The starting design was a helical minibinder that lay with its third and fourth helices against the ribosomal silencing factor RsfS from Acidobacteriota.

Target sequence: MENVDLFVNTVINAAEDKKAENIEVLKVSDLTTIADFFVIMTGNSKVQNQAIADAIVEKAGKKGLFSVEGYDLAEWILLDYGSVIVHIFTPEKREFYDLESLWADAEKILKRDEN

Starting design: GYAEEAEALAREALRREGATDDPEEQVRIRAEFVAKAKDVFERAVRALGRPNTLLERAMKVIRKMEGDPEVDIEEAGKFFKLMLKEVERLIAQ

In silico complex, binder last:
Amino acid sequence: MENVDLFVNTVINAAEDKKAENIEVLKVSDLTTIADFFVIMTGNSKVQNQAIADAIVEKAGKKGLFSVEGYDLAEWILLDYGSVIVHIFTPEKREFYDLESLWADAEKILKRDEN
Amino acid sequence: GYAEEAEALAREALRREGATDDPEEQVRIRAEFVAKAKDVFERAVRALGRPNTLLERAMKVIRKMEGDPEVDIEEAGKFFKLMLKEVERLIAQ
């Protein structure tokens, strides 16, 4: 619980190892009770998104993982770790759902990947 | 709750979509799902009883779904579930 920053960094590092792009962390704890953070990222294929999700689960563990949604289609994979929710999108689906605009008032923690 | 209603609607719509080879029927089934799930969302928002910017923005995504004959029912269902869980939490506060 006190280690949410370390948990988020673990997620980011695992995602970067699988070349996830445009990783953005939104602090949503002041806006909603769903979670404290959304971690949003992009992979460019079904296979890459599945590999990103697999890497995150391997490094962050299964014990805190409440659910995995969308793994098979992999155009939007949701990993629910309770206080942290991870969203892995293809580029087209990230634009379509545009979760960043839904939570536009969230504090954006420094982006890691502005390639 | 409302999220469970939307999940049930998605499961039934997926069964109906898979049961036909007619593309026009598949488009109709997708549109019917979005309309029914939108109705669940609107009922939940009315039960909340106050404006909420996040939910207003969610309606914009729902309107994009209404205009998309190729909407994926399982993926749209995930969006409705996420939004409805938020409305349920807001009502419980």

Binder helix 3 ran along the target's F96, Y97, L102 and W103, while helix 4 crossed the strand residues E69, W76 and L78 and reached the loop from T32 to I34. Every structure and change in binding here was computed, and none was measured. Each round made one mutation in the template, the best binder so far.

## Round 1: A58F

In binder helix 3, A58 only grazed the target's L102. With phenylalanine there, the design came out behind in the prediction. The ring packed against target L102 and W103, but binder M83 lost its hold on W103, so the added bulk may have crowded a neighbor out.

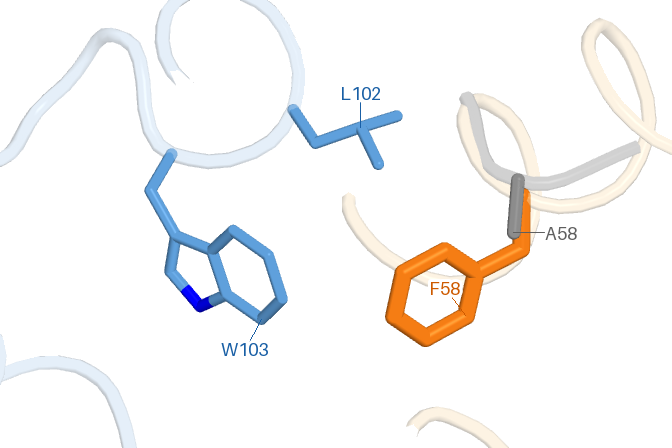
A58F beside target L102 and W103, with the old side chain gray, the new one orange and the target's residues blue. Here and below, any dashes link polar atoms that lie close in one sampled model; some don't hold up in repeat predictions, and the text doesn't count them.

## Round 2: E86Q

E86, in binder helix 4, hydrogen-bonded to the target's T32. Swapping in glutamine left computed binding about level, and the template stayed. The amide kept that bond and added one to the target's L31 backbone, suggesting that the negative charge was dispensable.

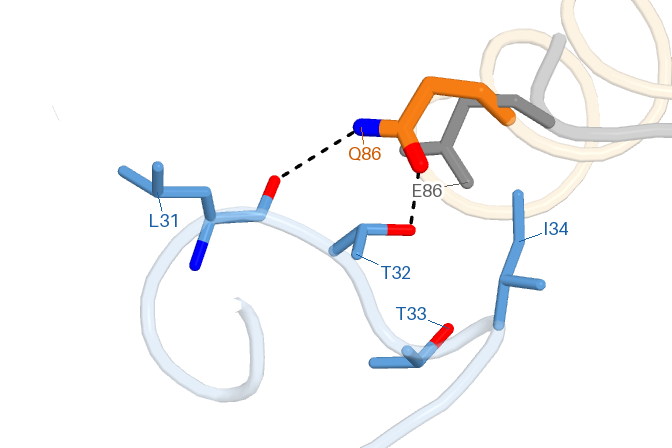
E86Q with target L31, T32, T33 and I34.

## Round 3: K64G

K64 of binder helix 3 lay against the target's F96 and hydrogen-bonded to its backbone. The glycine variant ranked about the same and was not kept. It hardly reached F96, so the lysine's contacts apparently contributed little in this template.

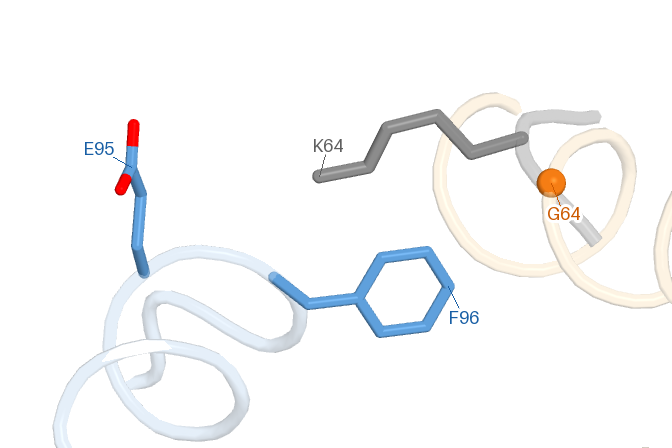
K64G near target E95 and F96.

## Round 4: L82F

Binder L82, on helix 4, packed against the target's I34 and W76. Phenylalanine made no real difference to the prediction. It reached target I34, F38, L78, I85 and H87, but left W76, and binder M83 again lost W103. The gains and losses may have cancelled.

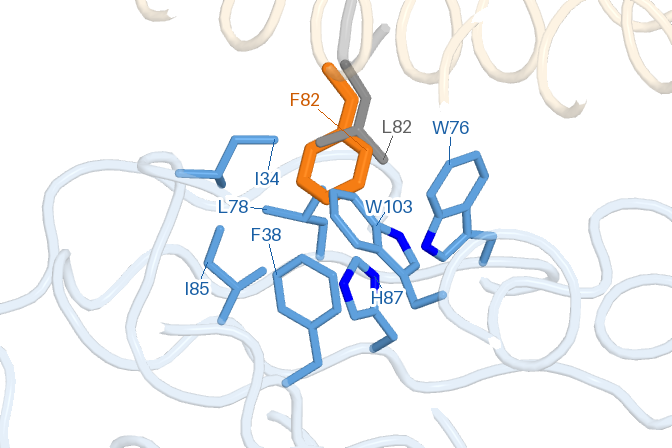
L82F among target I34, F38, W76, L78, I85 and H87.

## Round 5: R57Y

R57 in binder helix 3 rested on the target's L102 and hydrogen-bonded to the S101 backbone. Tyrosine sent computed binding sharply down. No reliable pose emerged; a rigid ring probably could not stand in for arginine's long, flexible hydrogen-bond donor.

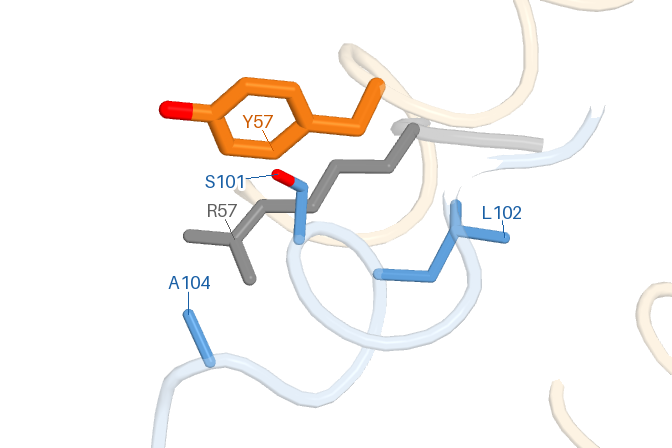
R57Y with target S101, L102 and A104.

## Round 6: F79E

F79, on binder helix 4, nestled against the target's W76, Y97 and L102. Glutamate was predicted to destabilize the complex severely. The binder could not be placed with confidence, plausibly because a charge had replaced a ring in a hydrophobic patch.

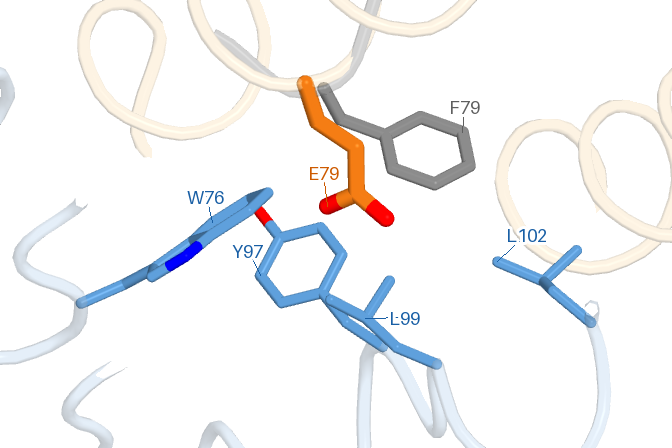
F79E laid onto the earlier pose, with target W76, Y97, L99 and L102.

## Round 7: L82N

Binder L82, still against target I34 and W76, next became asparagine. This design scored above the template and replaced it. N82 merely brushed target L78, but elsewhere binder R57 traded its S101 backbone bond for one to L102 and formed a salt bridge with target D105, while binder K64 bonded to the target's E95 backbone. Binder E75 lost touch with target Y97. Any benefit seems to have been indirect.

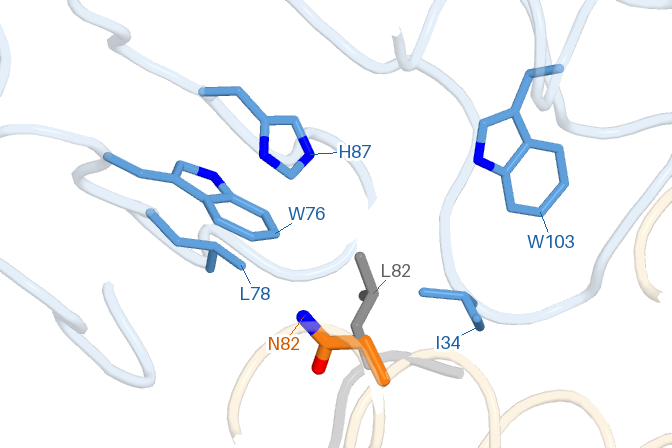
L82N amid target I34, W76, L78, H87 and W103.

## Round 8: R89N

Near the end of binder helix 4, R89 now made only faint contact with the target's T33. Asparagine ranked worse. It did gain a hydrogen bond to T33, so the contacts did not explain the decline.

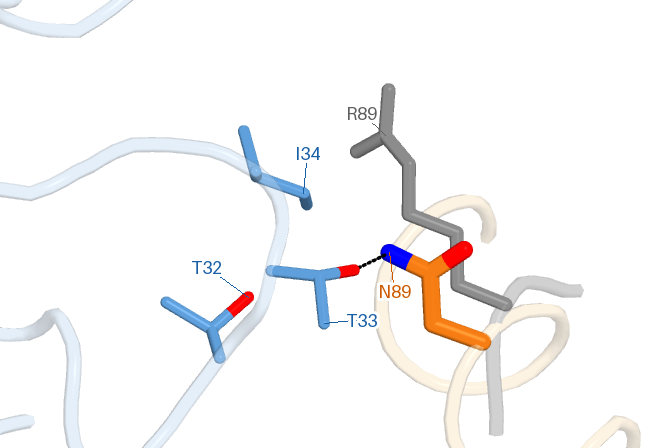
R89N beside target T32, T33 and I34.

## Round 9: E86K

Binder E86 now touched the target's I34 as well as bonding to T32. The lysine variant fell far behind in the prediction. K86 abandoned that loop for target W103. Since glutamine had been tolerated, the likely cost was the lost T32 bond, perhaps compounded by the positive charge.

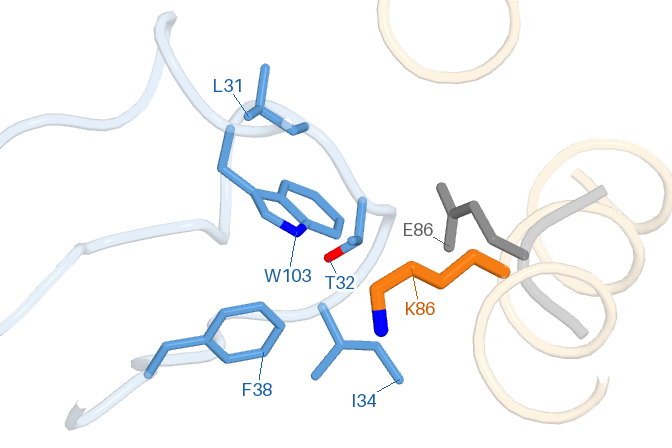
E86K with target L31, T32, I34, F38 and W103.

## Round 10: N82I

Binder N82, which just skimmed the target's L78, was changed to isoleucine. Computed binding held roughly steady, and asparagine stayed. I82 packed on target W76, while binder K64 lost its bond to the E95 backbone. With a hydrophobic residue doing as well, polarity alone seemed a poor explanation for asparagine's earlier gain.

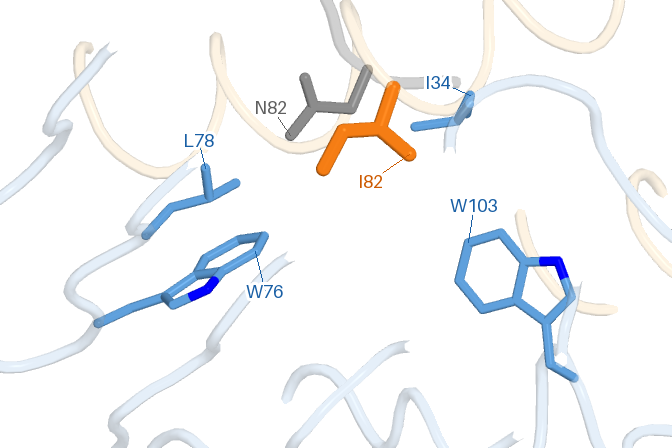
N82I near target I34, W76, L78 and W103.

## Round 11: E86R

Arginine took the place of binder E86, the partner of target T32 and I34. The design scored far below the template. Like lysine, R86 left the loop and lay on target W103, supporting the idea that long, positive side chains fit this site poorly.

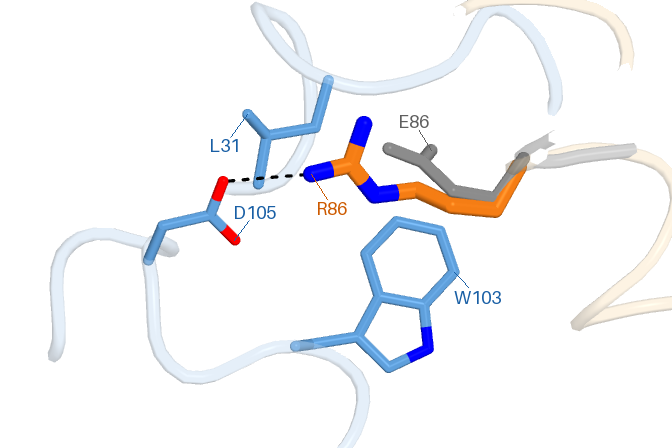
E86R with the old binder laid onto the new pose, showing target L31, W103 and D105.

## Round 12: F79L

Binder F79, set against target W76, Y97 and L102, was mutated to leucine. Computed binding dropped steeply. No trustworthy pose was found even though the residue remained hydrophobic, so the site probably needed the ring's size and flat face.

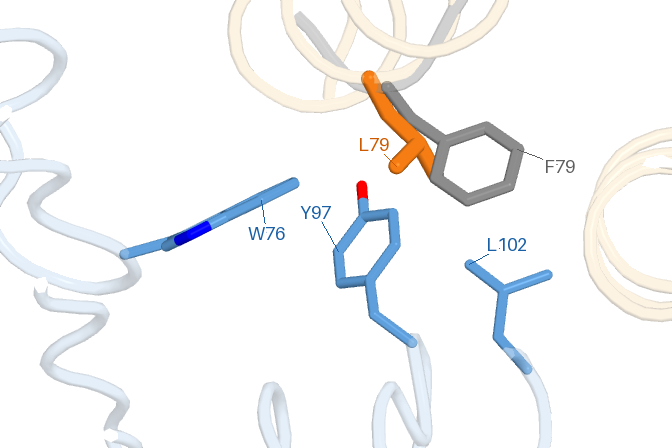
F79L laid onto the earlier pose, with target W76, Y97 and L102.

## Round 13: R57M

Binder R57 now packed on the target's L102, bonded to its backbone and paired with D105. Methionine ranked far worse. The binder's placement became uncertain, as it had with tyrosine. Methionine offers length and flexibility, so the missing ingredient was likely arginine's charged, hydrogen-bonding tip.

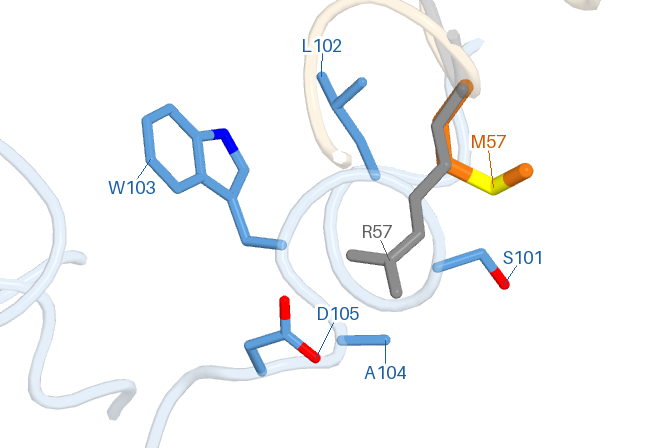
R57M laid onto the earlier pose, with target S101 through D105.

## Round 14: A58F

Binder A58, still only grazing target L102, was again changed to phenylalanine, now with N82 present. The mutation was predicted to destabilize the complex greatly. This time no dependable pose appeared, consistent with there being too little room for a ring.

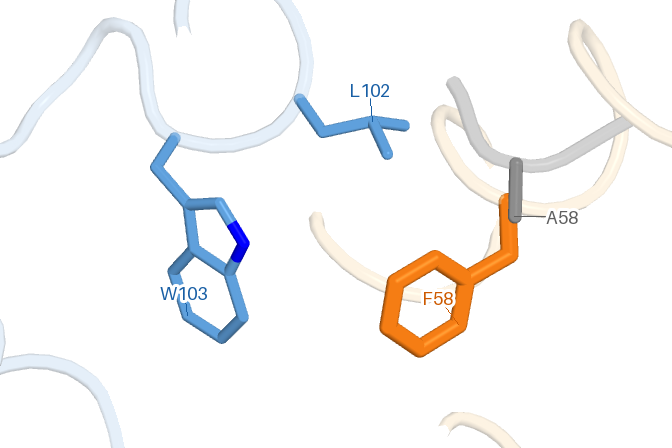
A58F in the N82 template, beside target L102 and W103.

## Round 15: K78I

K78 of binder helix 4 lay on the target's E69 and W76 and hydrogen-bonded to the W76 backbone. With isoleucine, computed binding went down. The packing survived but the bond did not, which suggests that the amine mattered, perhaps also as a positive charge near E69.

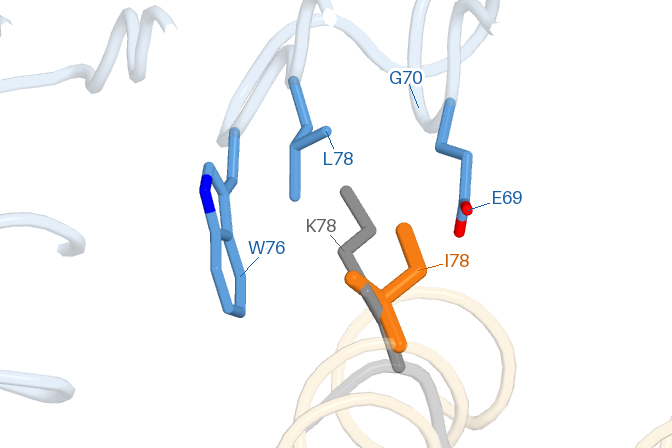
K78I with target E69, G70, W76 and L78.

## Round 16: V71I

V71, in the binder loop before helix 4, had no consistent contact with the target. Isoleucine came out ahead in the prediction, giving a new template. I71 packed on target F96, so its extra carbon probably bridged a small gap. Binder E75 also regained contact with target Y97.

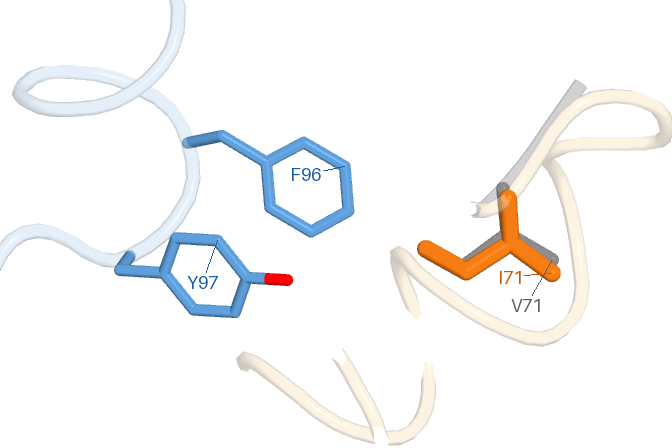
V71I near target F96 and Y97.

## Round 17: K64I

Binder K64 packed on the target's F96 and bonded to the backbones of E95 and F96. The isoleucine variant scored far below the template. It had no convincing pose. Glycine had been harmless earlier, so either the branched side chain fitted badly or the lysine had become more important as the template changed.

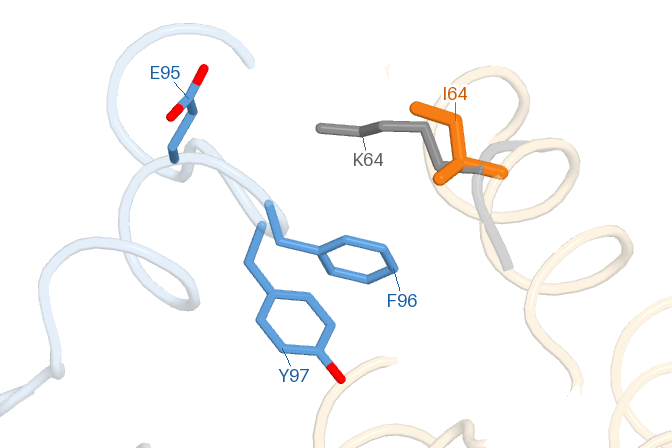
K64I with target E95, F96 and Y97.

## Round 18: E75V

The binder's E75, in helix 4, formed a salt bridge with target K93 and touched Y97, but also sat close to the target's own E75, a like charge. Valine drove computed binding strongly up and was kept. The pose shifted: V75 packed on target E69 and W76, and binder V61 moved from target Y97 to L99 and L102. Relief of repulsion and new hydrophobic packing may both have contributed.

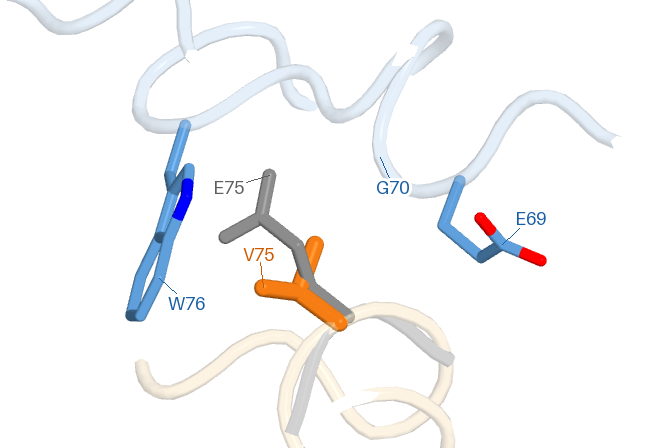
E75V with the old binder laid onto the new pose, showing target E69, G70 and W76.

## The design and its target

The best design carried V71I+E75V+L82N and ranked far better than the start, with a confidently predicted interface.

Final design: GYAEEAEALAREALRREGATDDPEEQVRIRAEFVAKAKDVFERAVRALGRPNTLLERAMKVIRKMEGDPEIDIEVAGKFFKNMLKEVERLIAQ

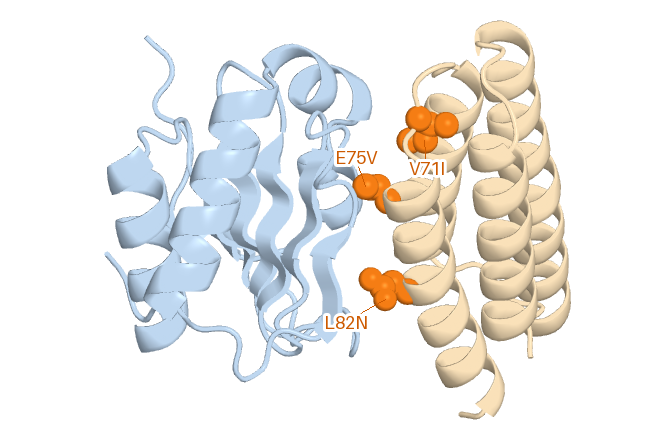
The whole final complex, with the target pale blue, the binder pale orange and the side chains that differ from the start as orange spheres.

The predictions favored hydrophobic cover for the target's W76, Y97, L99 and L102. On the binder, that meant phenylalanine at 79, where even leucine fell far short, and valine in place of glutamate at 75, with the unmutated L54, V61 and M65 alongside. Isoleucine was preferred to valine at 71, although its contact with target F96 did not persist after the pose shifted.

Around that patch, the predictions favored polar partners. Binder R57 paired with target D105, and binder K78 ended up bonded to target S67 and D80. Binder position 86 needed a hydrogen-bonding partner for target T32, either glutamate or glutamine, and 89 did better with arginine than asparagine. At binder position 82, asparagine or isoleucine was preferable to leucine.

The choices to avoid were a bulky ring at binder position 58, a positive charge at 86, isoleucine at 64 or 78, and loss of the arginine at 57 or the ring at 79. Added contacts alone did not guarantee better predicted binding to this target.